# Mutations in a minibinder against the toxin RelE

The target is the bacterial addiction module toxin RelE.

Target sequence: MAYYNVIWRTSAERELRRLPREAITNMVALAAALANDPFPRGVTKLAGTEHTWRLRSGDYRLIYSVAGEALVVEIVRVGHRKEVYR

Starting binder: SEENTIRVFKNRFRLLARIFADEPDDEVKSVVKLVAKTLSEIRSSRVLEELSDYVTKVFPGRIIKKILKEIEKLGSPEAYKTFKKHYLKNPKNQ

Computed backbone of the complex, before any changes:
Amino acid sequence: MAYYNVIWRTSAERELRRLPREAITNMVALAAALANDPFPRGVTKLAGTEHTWRLRSGDYRLIYSVAGEALVVEIVRVGHRKEVYR
Amino acid sequence: SEENTIRVFKNRFRLLARIFADEPDDEVKSVVKLVAKTLSEIRSSRVLEELSDYVTKVFPGRIIKKILKEIEKLGSPEAYKTFKKHYLKNPKNQ
Repeated sequence: MAYYNVIWRTSAERELRRLPREAITNMVALAAALANDPFPRGVTKLAGTEHTWRLRSGDYRLIYSVAGEALVVEIVRVGHRKEVYR
Repeated sequence: SEENTIRVFKNRFRLLARIFADEPDDEVKSVVKLVAKTLSEIRSSRVLEELSDYVTKVFPGRIIKKILKEIEKLGSPEAYKTFKKHYLKNPKNQ
């Protein structure tokens, strides 16, 4: 059974800090679950990318990349759906 | 493994502690509930010991006190006993 190391890009952590407090805890919990399964139900691949994925929770989105051979999930972006795709 | 589980949870708790350290008491309810629930669901006494020790070291005392109360409310005797031990052991929580 694979167990991924979930890391946060510094800029994604800054984005996280700006969210409402309940959204912060929800997004951290969502990201942590990727350690066991980086491709849960509801995941979609971001259009125009090879290795970038999206999960959603309410109005918020988590954007991450997966390095399967290194067993790393890197959180690239987090934010409101209106902000995260720019 | 238990080592990987401990590492993953420690990383999660470190991030939350860093974000919520300076937040006022009316803004910490979600992190208190999440941490308390997480600790209350741990079945391995070794994992529970390690994570209880870690949480009581990385969060401010006022948040740790709230976490202890929330664990008690959830009715998890082993998590409460273990967490309270580490809470009382750390002088910053007096």

All structures and binding effects here are model predictions, and experiments might show otherwise.

## Binder helix 1 and the periphery

The binder mutation S52T, computed against the starting design as parent, is flat for binding. Neither serine nor threonine at this helix 3 position makes a persistent target contact. Elsewhere, binder Leu15 gains packing against target Val28 and binder Arg7 loses its hydrogen bond to target Asn5. The parent is kept.

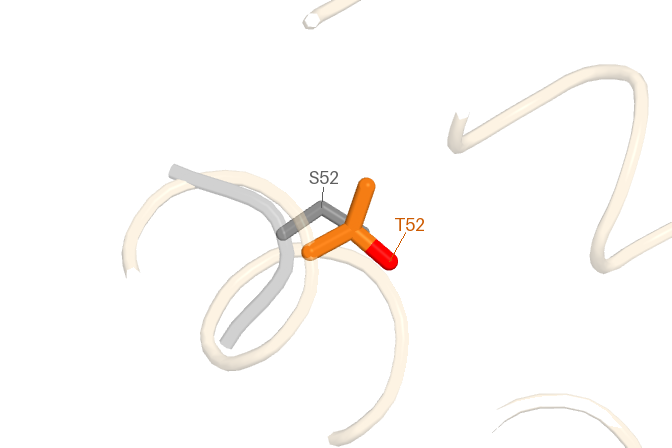
S52T, with the old side chain gray and the new one orange; target residues, blue in the close-ups, are too distant to appear here. These views use one predicted model apiece and draw its polar contacts as dashes; the text goes by what most predictions agree on, which may be fewer bonds.

A17G is predicted to be a neutral change. Binder Ala17, in helix 1, has no lasting target contact to lose. Glycine generally favors a helix less than alanine does, but the variant's placement is too uncertain to show a structural effect. It is not retained.

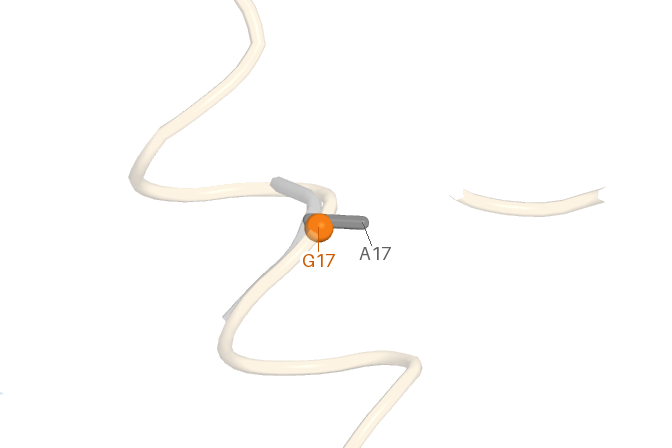
A17G, with no target residue near enough to draw.

Carrying N4I+S52T, the binder is expected to bind like the parent, which stays. Binder Asn4, early in helix 1, rests against target Tyr3. Isoleucine could plausibly cover that ring too, but the variant has no reliable binding geometry to confirm this.

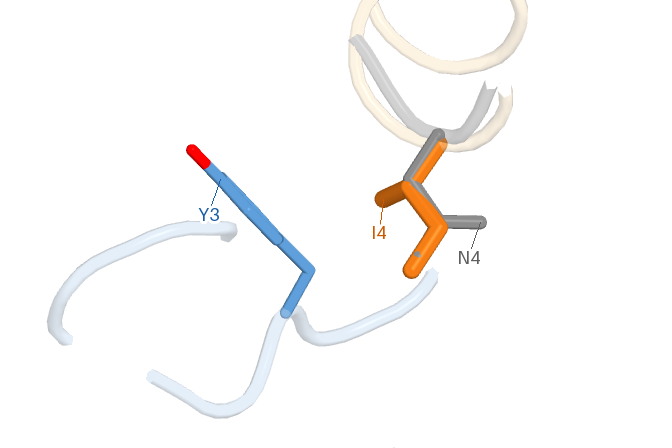
N4I beside target Tyr3.

Modelled engagement of the target by the L16F variant wanes. Binder Leu16 lies against target Val28, an aliphatic pairing between helices. The variant cannot be placed with confidence and is dropped. A rigid, larger ring may fit poorly where leucine sits.

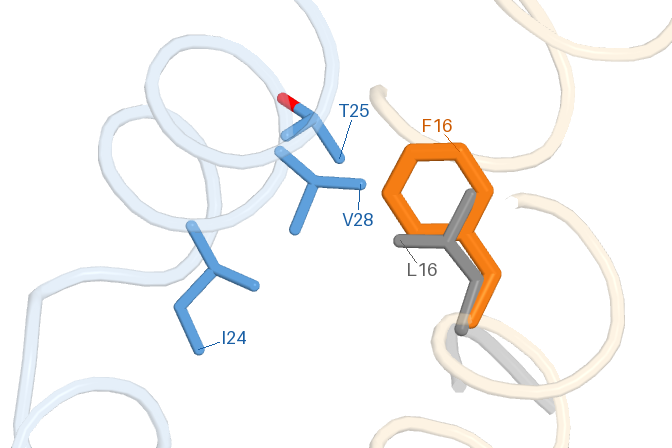
L16F with target Ile24, Thr25 and Val28.

## Contacts around target Thr25 and Trp8

Computed against the parent, F20D+L34K is negative for binding and is discarded. Binder Phe20, in helix 1, covers target Arg21, Ile24 and Thr25, while binder Leu34, in helix 2, only grazes target Thr25. The variant's position is unresolved. Putting charges in place of nonpolar side chains probably weakens this patch, though the mutations cannot be judged separately.

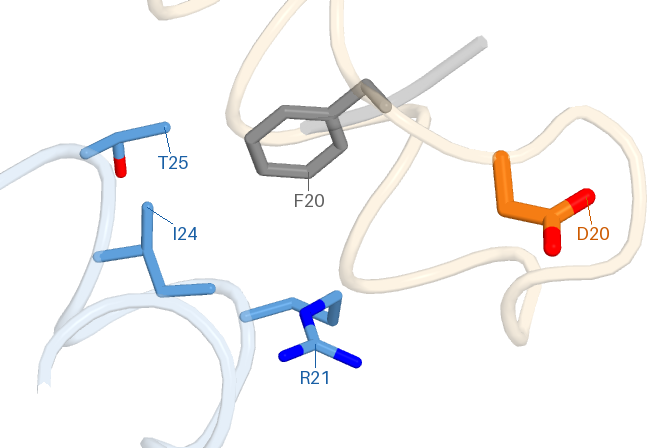
F20D, laid onto the parent's pose, with target Arg21, Ile24 and Thr25.

V31I is predicted to give a worse binder and is not kept. Binder Val31, in helix 2, sits against target Thr25, and the isoleucine variant finds no dependable arrangement. Since it adds only one carbon, the result suggests little spare room.

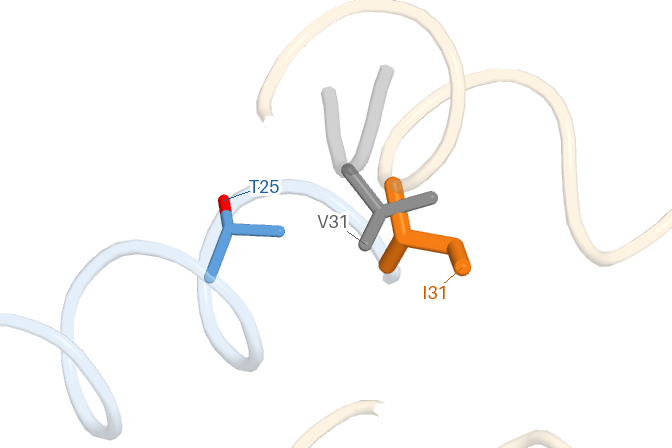
V31I beside target Thr25.

With F20Q+S30D, the binder is expected to bind less well than the parent, which stands. Glutamine removes the aromatic cover of binder Phe20. Aspartate replaces binder Ser30, whose hydroxyl suits its close fit and hydrogen bond to target Thr25 from helix 2. The new contacts are uncertain, and either change could be responsible.

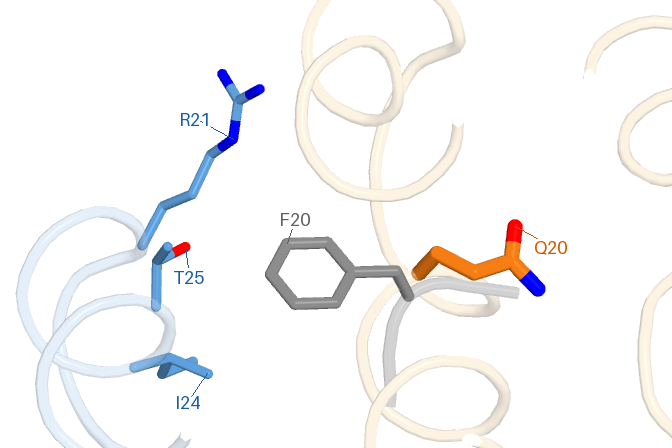
F20Q with target Arg21, Ile24 and Thr25.

For L15V+S30D, modelled engagement weakens and the parent is again kept. Binder Leu15 reaches from helix 1 to target Trp8 and Glu13. Valine is shorter and less suited to a helix, but the variant has no trustworthy placement. S30D is common to this variant and the previous one, making it a suspect without isolating it.

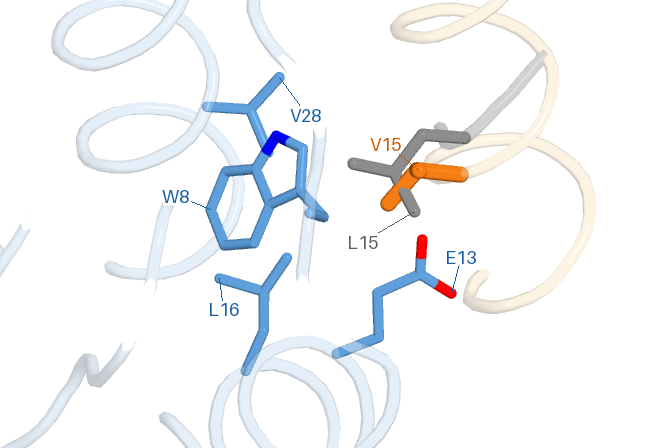
L15V with target Trp8, Glu13, Leu16 and Val28.

## The loop at target Arg21 and the surrounding helices

E23A, computed against the parent, is positive for binding. Binder Glu23, in the loop between helices 1 and 2, lies against target Arg21 and forms a salt bridge with it. Alanine scarcely reaches that arginine, and binder Glu27 forms a salt bridge to it instead. One inference is that Glu27 is the better-placed partner once its acidic neighbor is gone. E23A becomes the parent.

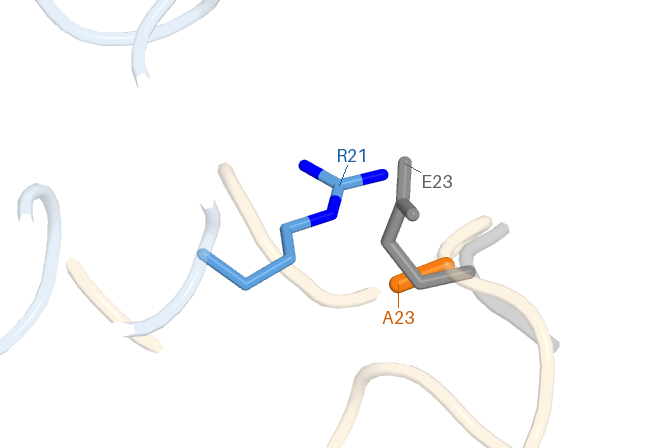
E23A beside target Arg21.

A23E+I64T is predicted to give a much worse binder, with no well-defined complex, and is dropped. Restoring glutamate near target Arg21 undoes the previous gain, which probably explains part of the loss. Binder Ile64, in helix 4, has no persistent target contact, so any cost of threonine there would presumably be indirect, perhaps through the fold.

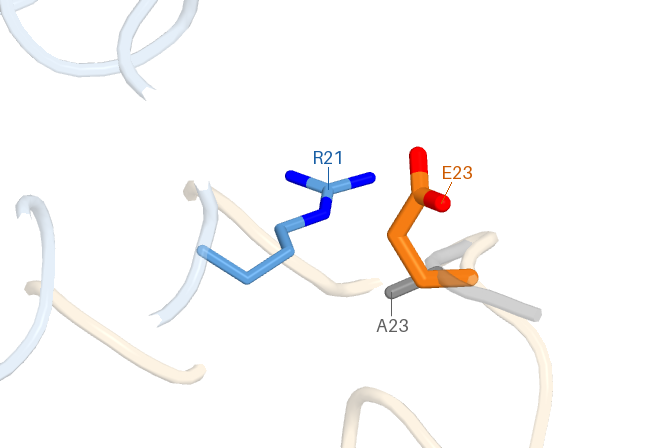
A23E, laid onto the parent's pose, beside target Arg21.

Carrying L15F+V31I, the binder is expected to bind far worse than the parent, which remains E23A. Here binder Leu15 touches target Trp8, Glu13 and Val28, and binder Val31 meets target Thr25. Both mutations add bulk, and the variant cannot be positioned reliably. V31I is already unfavorable alone, so the share due to phenylalanine is unknown.

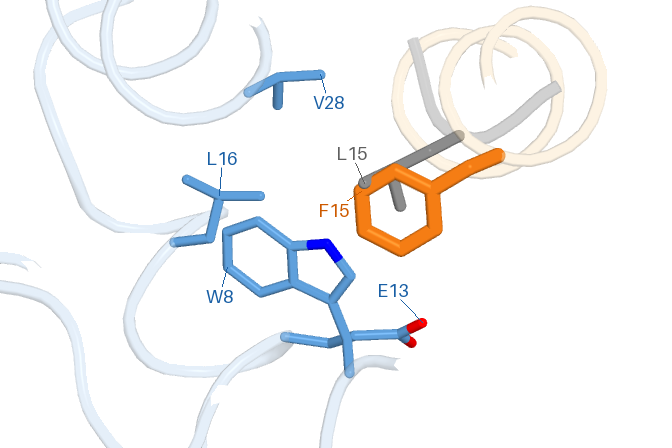
L15F with target Trp8, Glu13, Leu16 and Val28.

Modelled engagement by the K69E variant is essentially unchanged. This helix 4 position makes no sustained target contact with either charge, which plausibly explains the tolerance. The mutation is not carried forward.

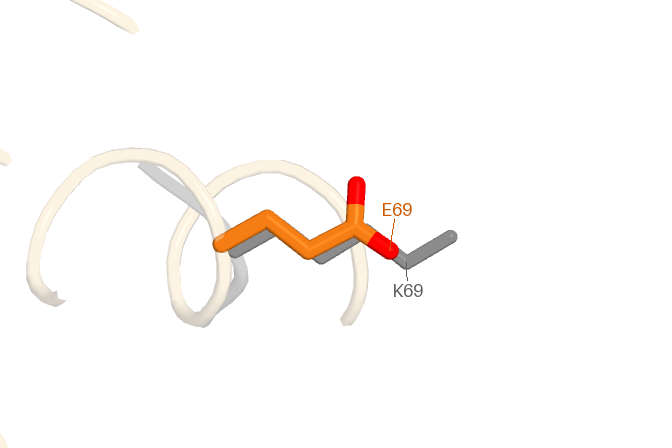
K69E, with no target residue within drawing range.

Computed against the parent, E27D is negative for binding and is set aside. Binder Glu27 both leans on target Arg21 and pairs with its charge. Aspartate, one carbon shorter, still touches the arginine but loses the salt bridge, and binder Ser30 loses contact with target Glu22. Glutamate's reach appears to suit this loop better.

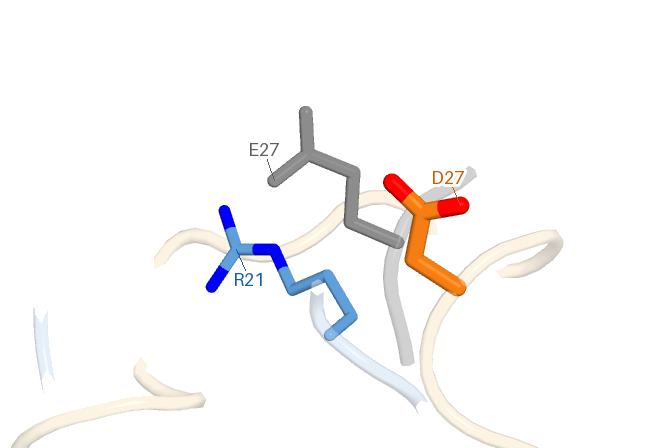
E27D beside target Arg21.

L15A is predicted to be roughly neutral and is not adopted. Alanine gives up leucine's contacts with target Trp8 and Glu13 and only brushes target Val28. The binder also settles into a different orientation, so the result does not show that leucine is dispensable in the original one.

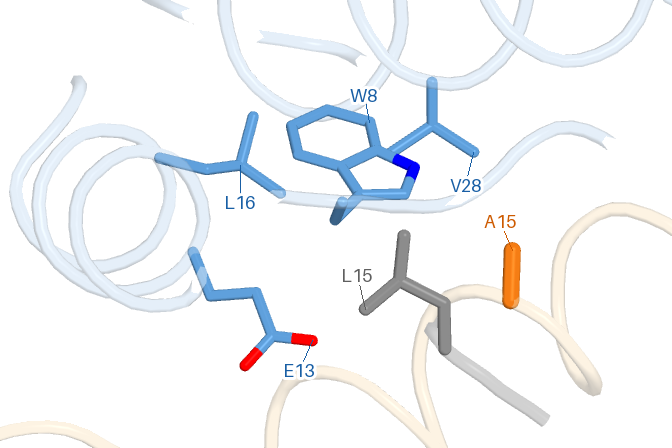
L15A with target Trp8, Glu13, Leu16 and Val28.

With V31N, the binder is expected to bind far worse than the parent, which is retained. A polar amide replaces the valine against target Thr25, and no credible arrangement emerges. Together with V31I, this suggests that the position needs a side chain that is both nonpolar and compact.

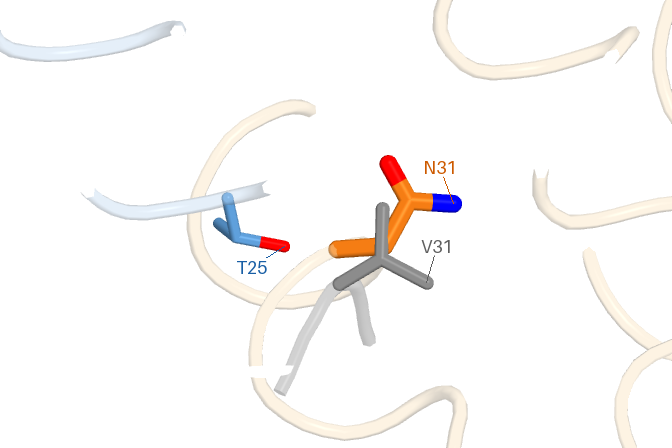
V31N beside target Thr25.

For R7W+F20Y, modelled engagement falls sharply, and the variant is discarded. Binder Arg7, in helix 1, only skims target Tyr3 and Asn5, while binder Phe20 covers target Arg21, Ile24 and Thr25. The bulky tryptophan or the added tyrosine hydroxyl could disturb the fit, but the uncertain geometry does not distinguish them.

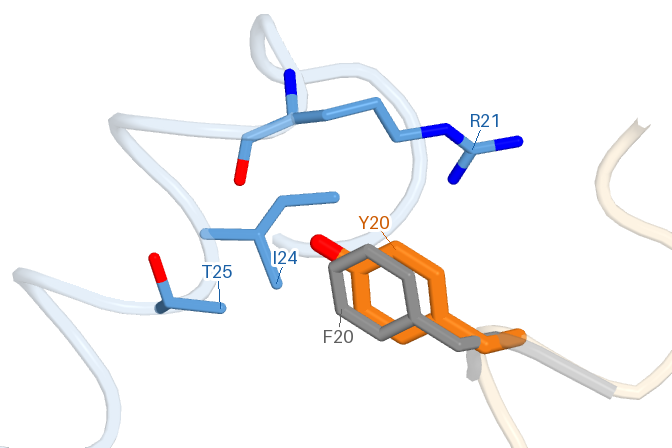
F20Y with target Arg21, Ile24 and Thr25.

A23L+E27D, computed against the parent, is negative for binding and is not kept. Binder Leu23 lies against target Arg21 more fully than alanine does, and this time binder Asp27 maintains the salt bridge. The contacts therefore do not explain the loss. Both E27D variants fare worse, with or without that bridge, so ion pairing alone seems insufficient.

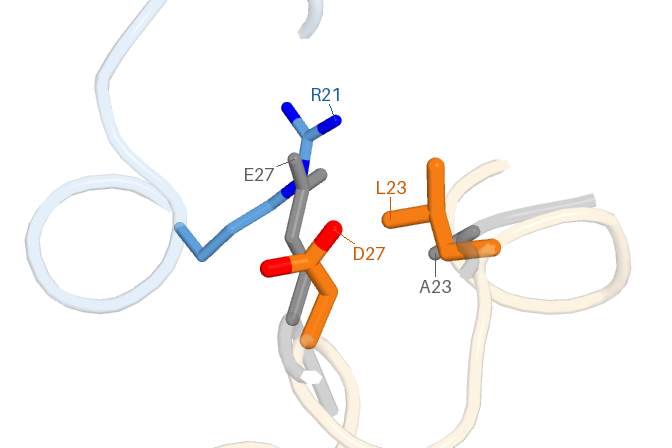
A23L and E27D beside target Arg21.

## Binder helix 1 opposite target Ala32 and Arg17

R12I+R18K is predicted to give a much better binder. Binder Arg12 contacts target Ala32, whereas isoleucine covers both target Val28 and Ala32, a natural match for these nonpolar side chains. Binder Lys18 loses the arginine's salt bridge to target Glu13 and remains near the like charge of target Arg17.

The chain ends also meet: binder Ser1 forms a backbone hydrogen bond with target Ala2, binder Glu2 touches target Met1, and binder Asn4 touches target Ala2. Binder Ser30 loses contact with target Glu22. Better nonpolar packing is a plausible source of the gain, but neither mutation is tested alone. Both are carried forward.

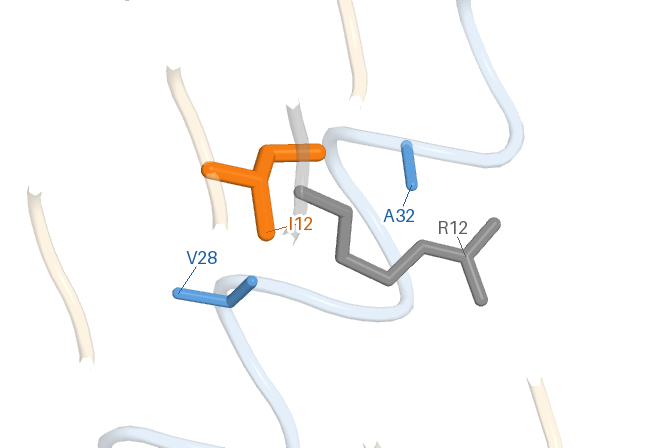
R12I with target Val28 and Ala32.

## The complex and the target's preferences

The best design is R12I+R18K+E23A. It is predicted to bind far better than the starting design, with a confidently modelled interface.

Final binder: SEENTIRVFKNIFRLLAKIFADAPDDEVKSVVKLVAKTLSEIRSSRVLEELSDYVTKVFPGRIIKKILKEIEKLGSPEAYKTFKKHYLKNPKNQ

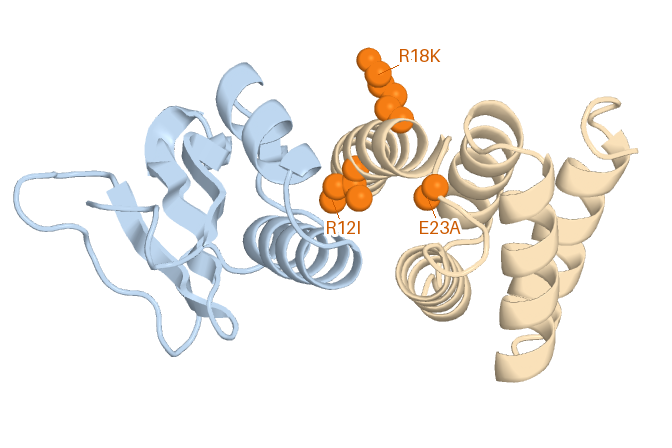
The whole final complex, with the target pale blue, the binder pale orange and side chains that differ from the start as orange spheres.

The predictions favor a largely nonpolar face on binder helix 1. Binder Ile12 and Leu16 meet target Val28, with Ile12 and Phe9 covering target Ala32. Binder Leu15 lies on target Trp8 and Glu13, and binder Ile19 on target Leu16, Arg17 and Ile24. Binder Val8 meets target Asn5, Val6 and Ala35, while the binder's first residues hydrogen bond to the target's N-terminal backbone. Several of these positions are supported only by their modelled contacts.

Around target Thr25, the favored set is an aromatic Phe20, a small hydrogen-bonding Ser30, a compact Val31 and a nonpolar Leu34 on the binder. The evidence is clearest for Val31, since the others are changed only in pairs. For target Arg21, the predictions favor glutamate at binder position 27 with alanine at 23. Binder Arg14 supplies the final salt bridge to target Glu13.

The predictions argue against phenylalanine at binder position 16, a larger or polar side chain at 31, aspartate at 27, glutamate at 23 and, less certainly, replacing Phe20. The mutations at binder positions 17, 52 and 69, which lack steady target contacts, offer no predicted gain.